# Reading a Minibinder Interface on an Anti-Sigma Factor Antagonist

An arginine projects from a helix in the middle of this site, surrounded by other basic side chains and a few small hydrophobic ones. It belongs to the target, an anti-sigma factor antagonist from an Armatimonadota bacterium, possibly represented here by a single domain. Nothing below is measured: every structure and outcome is a computed prediction.

Target sequence: MAGVLDAGLTIQVSRETEAVRVTLAGTLDSETAAQVRSQLKPMLRDSPGTLLIDLNGVSYVDRPGVDALVHAARVAHRLGGRVALVHCPDQVHRMLAALGRDRLFTYQ

Starting binder, 75 residues: MSEEKREILARIIELMLSNPETLSPKDRAKLEFYYSAVKKGIITKEQVEDVLDIFAAWSMDNPAGEEFLPYLDLA

In silico complex, binder last:
């Protein structure tokens, strides 16, 4: 096998006029879910508008990773904001639907 | 709601009421009411969703909540 697979997650934040965009790249799983929650916390607390979570670069997702997205959506809803998933992979959408939580998001 | 799910919900409410420093007075009052409803088996789906929303926000400041994050789909 070539080199060590980087199982980490890269998180990039870009502030747009009416939204904050968070671009995730890499693995969204039990090892990175806490990183996602930690990085999203100030944005959810301080910017109760639209949070765009861009999943175009996500190559692997499991249930703890999806739980982090659900957590973000519930916090946003509580604080008067909303979460949109951008480039949401079909697998993620199906996992959310199976949990009955796909309606917590909009999709772009 | 199954008895197991009700017990988990009760434990989530107990955890928050035992660590109430970041709860608003309104949320605390709601949780006390919801706890009684859980114990009586009369909590509605809408009320369960409200508990989970309060819990999600509370957990941002309370690491003790981390073990219950998988249950944000209880409703």
């Amino acid at each position: 096998m070539a080199g060590v697979l980087d199982a980490g997650l890269t998180i990039q934040v870009s502030r747009e006029t009416e939204a904050v965009r968070v671009t995730l790249a890499g693995t969204l799983d039990s090892e990175t879910a806490a990183q996602v929650r930690s990085q999203l916390k100030p944005m959810l607390r301080d910017s109760p508008g639209t949070l765009l979570i861009d999943l175009n670069g996500v190559s692997y997702v499991d249930r703890p990773g999806v739980d982090a997205l659900v957590h973000a959506a519930r916090v946003a809803h509580r604080l008067g904001g909303r979460v949109a998933l951008v480039h949401c992979p079909d697998q993620v959408h199906r996992m959310l639907a199976a949990l009955g939580r796909d309606r917590l998001f909009t999709y772009q | 709601m199954s008895e197991e799910k009700r017990e988990i919900l009760a434990r989530i409410i107990e955890l928050m009421l035992s660590n109430p420093e970041t709860l608003s007075p309104k949320d605390r009052a709601k949780l006390e009411f919801y706890y009684s409803a859980v114990k009586k088996g009369i909590i509605t789906k809408e009320q369960v969703e409200d508990v989970l929303d309060i819990f999600a926000a509370w957990s941002m400041d309370n690491p003790a909540g981390e073990e219950f994050l998988p249950y944000l789909d209880l409703a």

That arginine is target Arg74. The binder lays helix 3 across it, while helix 4 and the C-terminal loop reach toward target Arg37, Arg63 and Arg101. Each candidate makes substitutions in the incumbent, the best binder so far, and is compared with it.

## The C-terminal loop and helix 3

Candidate 1: what follows from p.Ser24Thr, p.Val38Ala and p.Asp73Tyr?

Result: It outperforms the starting design in silico and becomes the incumbent. Binder Asp73 pairs with target Arg63 and touches Leu99. Tyrosine gives up that salt bridge but spreads across target Arg63, Asp67, Val70, Leu99 and Arg101, hydrogen bonding to Asp67. This broader fit is the likeliest explanation, since binder positions 24 and 38 make no lasting contact, though it is not tested alone.

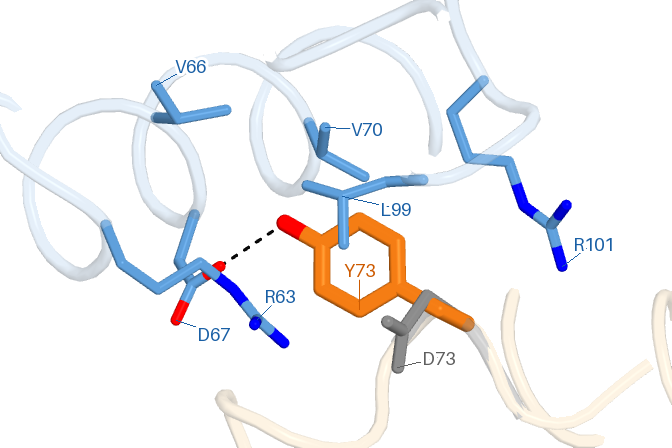
Binder p.Asp73Tyr among target Arg63, Asp67, Val70, Leu99 and Arg101, with the old side chain gray, the new one orange and target residues blue. Here and below, any dashes link polar atoms that lie close in one sampled model; the description keeps to bonds found in a majority of the models.

Candidate 2: how does the binder fare with p.Asp53Trp, p.Met60Phe and p.Glu66Gln?

Result: It underperforms badly in silico, and no reliable binding arrangement emerges. In the incumbent, Asp53 and Glu66 form salt bridges with target Arg74 and Arg37, while Met60 rests against target Lys41, Arg45 and Val75. Removing two acids while adding two rigid rings may spoil both charge pairing and fit.

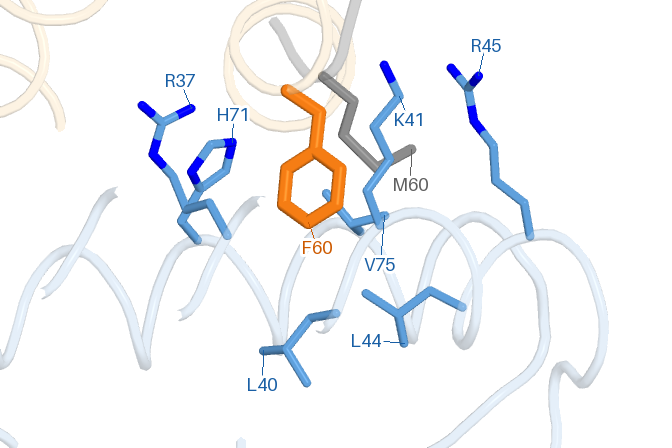
Binder p.Met60Phe beside target Lys41, Arg45 and Val75.

Candidate 3: what about p.Asp61Gln, p.Pro70Ala and p.Leu72Ile?

Result: In silico, this combination underperforms by a wide margin. All three positions lose steady contact. Binder Asp61 no longer pairs with target Lys41 and Arg45, and the loop lets go of target Arg63 at position 70 and of Val70, His71 and Arg74 at position 72. Isoleucine is as hydrophobic as leucine, but branches nearer the backbone and may sit differently.

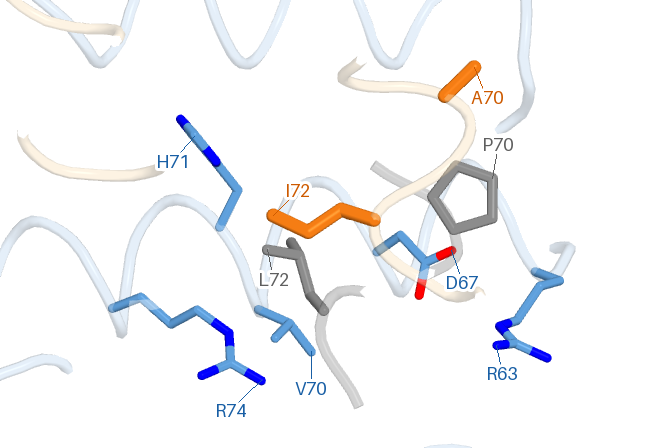
Binder p.Leu72Ile and p.Pro70Ala near target Arg63, Val70, His71 and Arg74.

Candidate 4: what do p.Asp53Glu, p.Ala57Leu and p.Asp61Gly do to helix 3?

Result: The candidate greatly underperforms the incumbent in silico. Binder Leu57 adds packing against target Arg78 and Leu79, but Gly61 abandons the salt bridges to Lys41 and Arg45. Binder Glu53 keeps its hydrogen bond to target His77 yet misses Arg74, which suggests that the length of the acid matters as well as its charge.

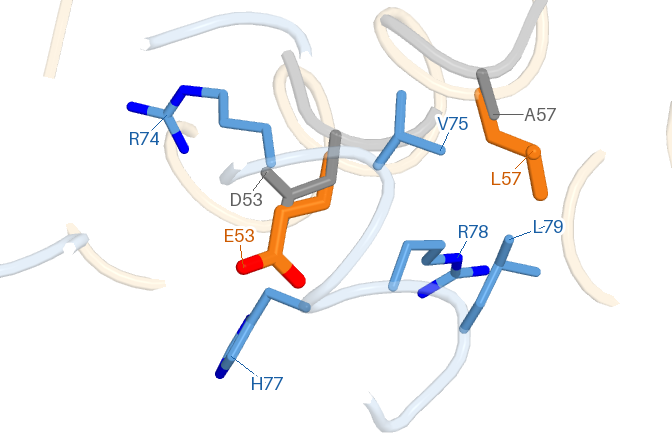
Binder p.Asp53Glu and p.Ala57Leu facing target Arg74, His77, Arg78 and Leu79.

## Around target Arg78 and Arg101

Candidate 5: how do p.Ile54Gln and p.Ala75Gln compare?

Result: The pair outperforms the incumbent in silico, and both substitutions are carried forward. The old residues only graze the target. Now binder Gln54 lies against target Arg78, and binder Gln75 hydrogen bonds to target Arg101, as does the backbone of binder Leu74. Glutamine's reach and polar tip plausibly suit these exposed arginines.

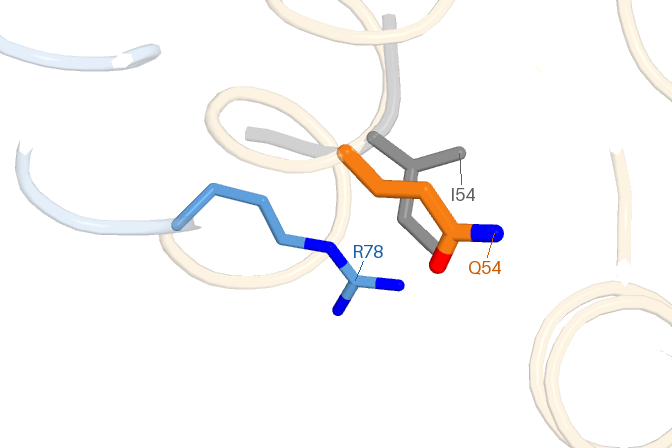
Binder p.Ile54Gln next to target Arg78.

Candidate 6: what happens with p.Gln54Ile and p.Ala57Glu?

Result: It roughly matches the incumbent in silico and is not adopted. Binder Glu57 forms a salt bridge with target Arg78, where alanine only packs, while the restored Ile54 loses most of its contact with that arginine. A gain and a loss may be cancelling, or both may matter little.

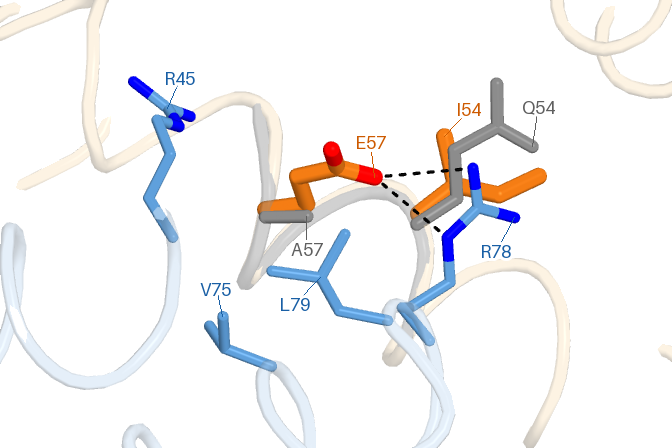
Binder p.Ala57Glu and p.Gln54Ile near target Val75, Arg78 and Leu79.

## Around target Arg74

Candidate 7: where do p.Glu49Arg, p.Leu72Arg and p.Leu74Ile lead?

Result: They underperform severely in silico, leaving the binder's placement uncertain. In the incumbent, Glu49 bridges target Arg74 and Arg101, and Leu72 nestles against target Val70, His71 and Arg74. Two new arginines facing this positive surface probably bring repulsion. The effect of the change at binder position 74 cannot be separated out.

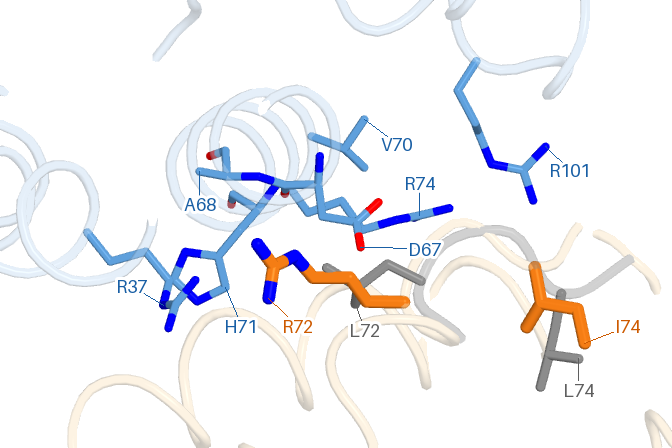
Binder p.Leu72Arg and p.Leu74Ile overlaid on the incumbent's pose, near target Val70, His71, Arg74 and Arg101.

Candidate 8: what is the effect of p.Glu49Asn and p.Asp53Asn?

Result: This candidate underperforms heavily in silico. Both original acids pair with target Arg74. Their neutral replacements instead hydrogen bond to target Arg78, and the binder settles in a different position. With no bulk added, the shift suggests that these acids, singly or together, hold helix 3 in register.

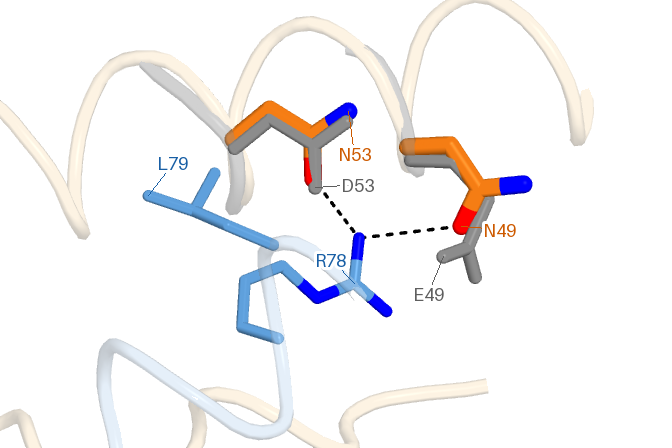
Binder p.Asp53Asn and p.Glu49Asn near target Arg78 and Leu79, with the incumbent overlaid on the candidate's pose.

## Helices 2 to 4 and their neighbors

Candidate 9: how does the design respond to p.Ala57Glu, p.Leu69Tyr and p.Gln75Ala?

Result: In silico it outperforms the incumbent and takes its place. Binder Glu57 adds a salt bridge to target Arg78, this time with Gln54 present. Binder Tyr69 covers target Arg37 and His71, where leucine reaches only Arg37. These gains apparently outweigh the lost hydrogen bonds from the binder's tail to target Arg101 and the lost salt bridge from binder Glu66 to Arg37. No one substitution can be credited.

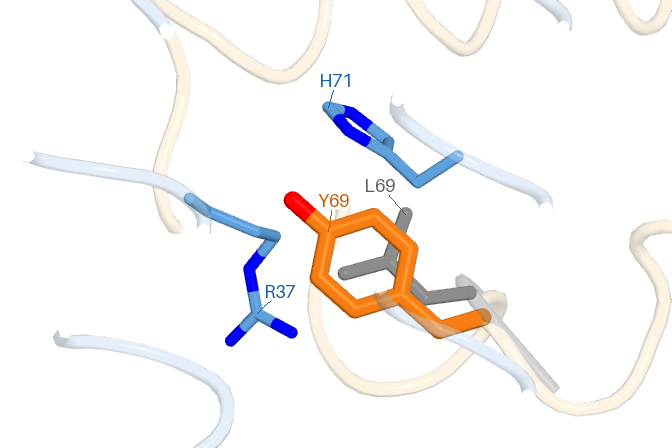
Binder p.Leu69Tyr beside target Arg37 and His71.

Candidate 10: what comes of p.Asp50Trp, p.Met60Tyr and p.Ala75Gln?

Result: The trio markedly underperforms in silico. Binder positions 50 and 75 stay at the fringe before and after. Tyr60 keeps contact with target Lys41 but trades Val75 for Arg45, and binder Leu72 slips off target Val70. Binder Lys45 also comes near target Arg103, a like charge. Flexible methionine may fit better than a ring, consistent with candidate 2.

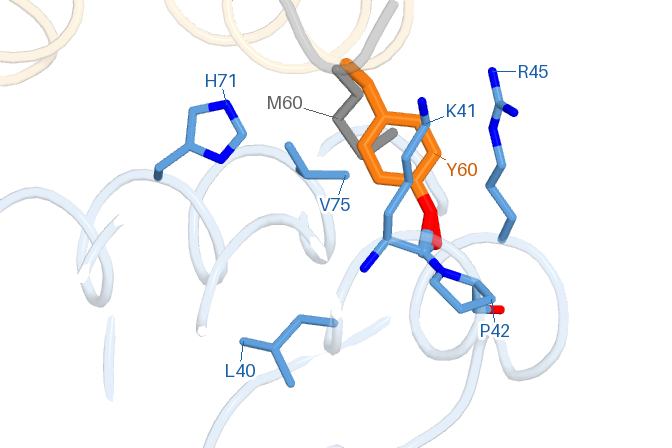
Binder p.Met60Tyr among target Lys41, Arg45 and Val75.

Candidate 11: how do p.Asp53Glu, p.Gln54Trp and p.Leu72Trp fare together?

Result: They underperform sharply in silico. Binder Glu53 again fails to form the salt bridge with target Arg74. Trp54 still packs against target Arg78, but Trp72 leaves target Val70, His71 and Arg74 for Asp67, perhaps because it is too large for leucine's niche. Binder Asp27, Ser59 and Pro70 also lose their polar contacts.

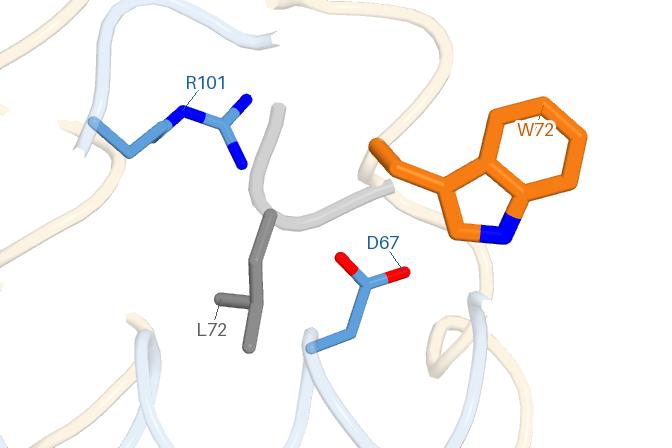
Binder p.Leu72Trp near target Asp67 and Arg101, with the incumbent overlaid on the candidate's pose.

Candidate 12: what about p.Asp27Glu, p.Ser59Asn and p.Ala75Val?

Result: The candidate underperforms in silico, and by a lot. Binder Glu27 preserves the salt bridge to target Arg78, and position 75 remains marginal. Asn59, however, loses serine's hydrogen bond to target His71, and binder Leu72 loses target Val70. These modest changes do not fully explain so large a drop.

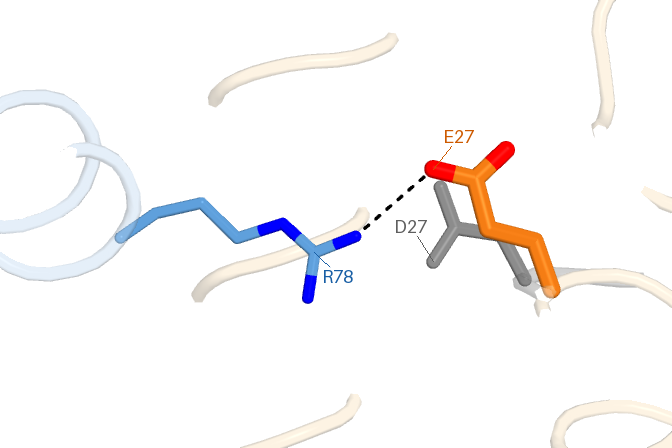
Binder p.Asp27Glu beside target Arg78.

Candidate 13: what follows from p.Asp53Tyr and p.Leu72Ala?

Result: A large underperformance in silico, with no dependable model of the complex. Tyrosine cannot reproduce binder Asp53's charge pairing with target Arg74, and alanine is probably too short to reach the Val70 and His71 surface that Leu72 covers. Either loss could be responsible.

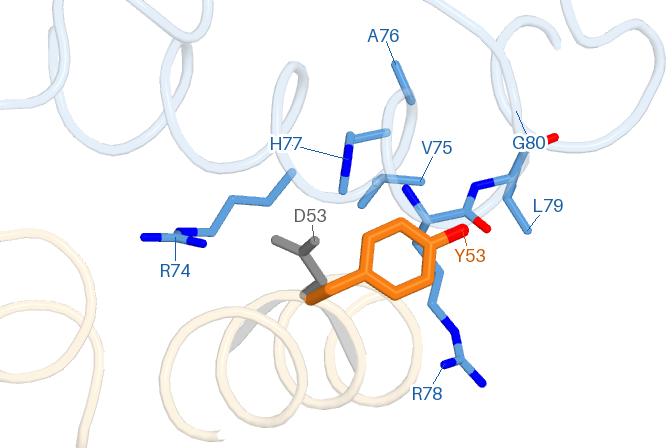
Binder p.Asp53Tyr overlaid on the incumbent's pose, near target Arg74, His77 and Arg78.

## The loop and the flanks of the site

Candidate 14: how does the binder do with p.Asp27Thr, p.Gln54Ile and p.Tyr73Asp?

Result: It underperforms the incumbent in silico. Binder Thr27 and Ile54 only brush target Arg78, giving up a salt bridge and a packing contact. Asp73 regains its pairing with target Arg63 but loses tyrosine's contacts with Asp67 and Val70. This agrees with candidates 1 and 5, without isolating either position.

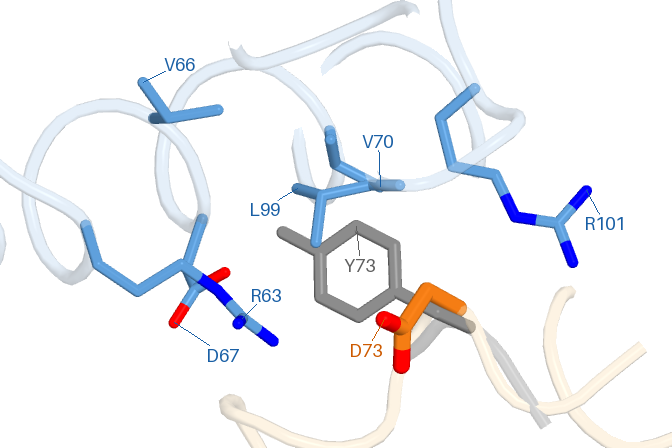
Binder p.Tyr73Asp among target Arg63, Asp67, Val70, Leu99 and Arg101.

Candidate 15: what do p.Glu49Gln, p.Glu57Lys and p.Leu72His bring?

Result: In silico the candidate underperforms drastically, and its position on the target is unresolved. It removes the acid facing target Arg74 and Arg101, reverses the charge facing Arg78, and puts a polar ring where leucine meets target Val70. Each change plausibly works against this surface.

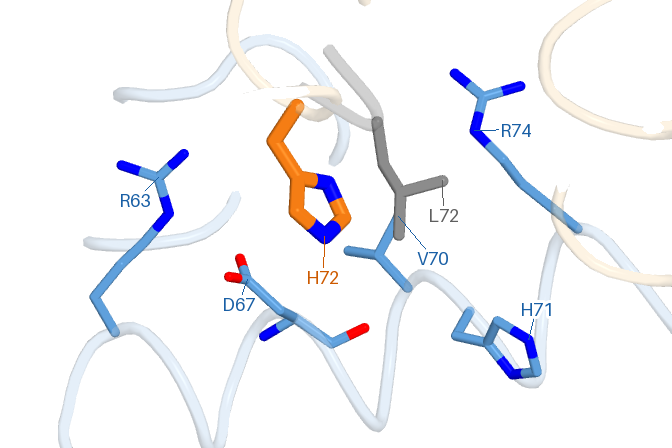
Binder p.Leu72His overlaid on the incumbent's pose, near target Val70, His71 and Arg74.

Candidate 16: what happens with p.Ala56Leu, p.Tyr69Glu and p.Tyr73Asp?

Result: This set also greatly underperforms in silico and yields no trustworthy pose. Binder Ala56 sits close against target His71 and Arg74, so leucine may crowd it, and both tyrosine packing surfaces disappear. Extra negative charge is evidently not enough, even on a basic target.

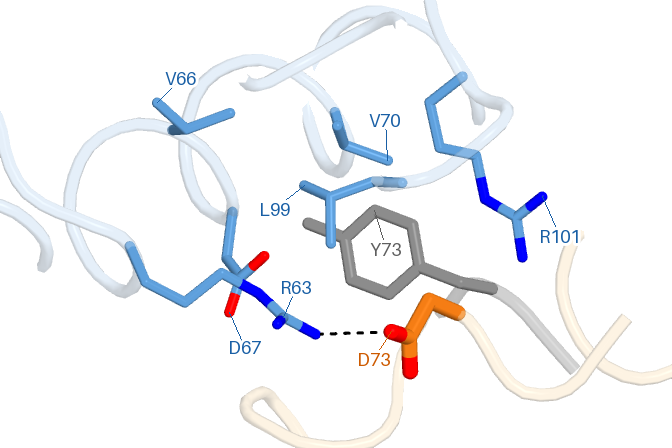
Binder p.Tyr73Asp near target Arg63, Asp67, Val70 and Arg101.

Candidate 17: how do p.Leu52Met, p.Gln54Leu and p.Pro70Ser compare?

Result: They underperform by a wide margin in silico. Yet binder positions 52 and 54 still pack against target Arg74 and Arg78, and the backbone at position 70 still bonds to target Arg63. The contacts do not explain the outcome; a looser loop without proline is one possibility.

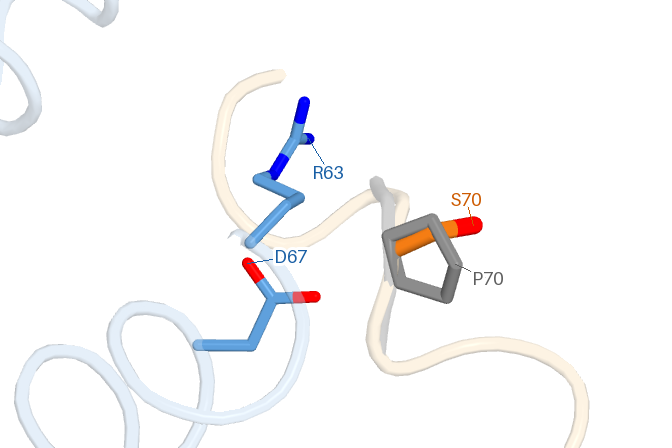
Binder p.Pro70Ser near target Arg63 and Asp67.

Candidate 18: what is the effect of p.Gln54Asp and p.Pro70Lys?

Result: The pair underperforms in silico, so the incumbent stands. Binder Asp54 adds a salt bridge to target Arg78, and Lys70 keeps the backbone hydrogen bond to Arg63. The contacts again reveal no loss. Proline's rigidity may matter, as all three candidates that replace it fall behind.

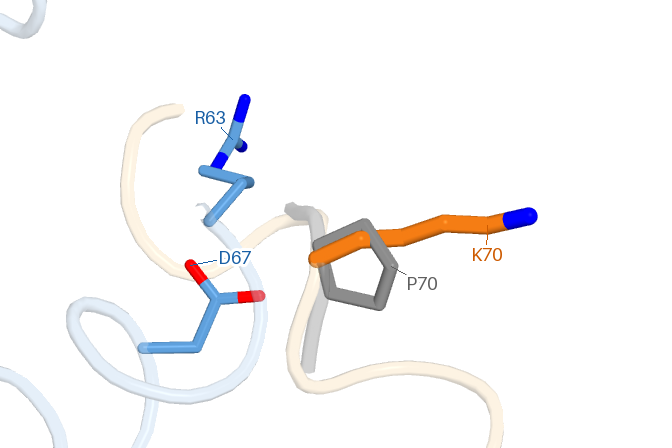
Binder p.Pro70Lys near target Arg63 and Asp67.

## What this target wants

Candidate 9 is the best design overall. It far outperforms the start in silico and has a confidently predicted interface. Its net substitutions are p.Ser24Thr, p.Val38Ala, p.Ile54Gln, p.Ala57Glu, p.Leu69Tyr and p.Asp73Tyr.

Final binder: MSEEKREILARIIELMLSNPETLTPKDRAKLEFYYSAAKKGIITKEQVEDVLDQFAEWSMDNPAGEEFYPYLYLA

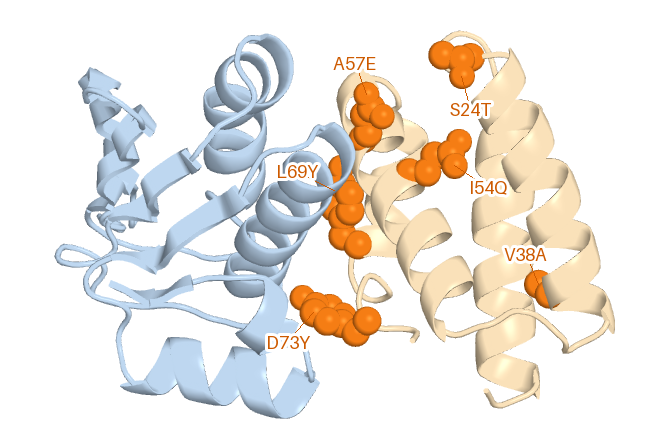
The final complex, with the target pale blue, the binder pale orange and side chains that differ from the start as orange spheres.

Because substitutions come in groups, each preference is an inference. The predictions favor well-placed acids on the binder: Glu49 and the short Asp53 at target Arg74, Asp61 at target Lys41 and Arg45, and Asp27 and Glu57 at target Arg78, with Gln54 alongside.

They also favor close packing between those charges. Binder Leu72 fits target Val70 and His71, flexible Met60 reaches target Val75, and small Ala56 and Ser59 sit against target His71. Tyrosines suit binder positions 69 and 73, where their rings can lie along the target's arginines and neighboring side chains, while Pro70 may steady the loop.

The predictions argue against neutralizing or reversing the acids, adding positive charge opposite the arginines, placing rings at binder positions 53, 60 or 72, and replacing Leu72 or Pro70. An added salt bridge does not guarantee a better design: it needs to come with the surrounding fit intact.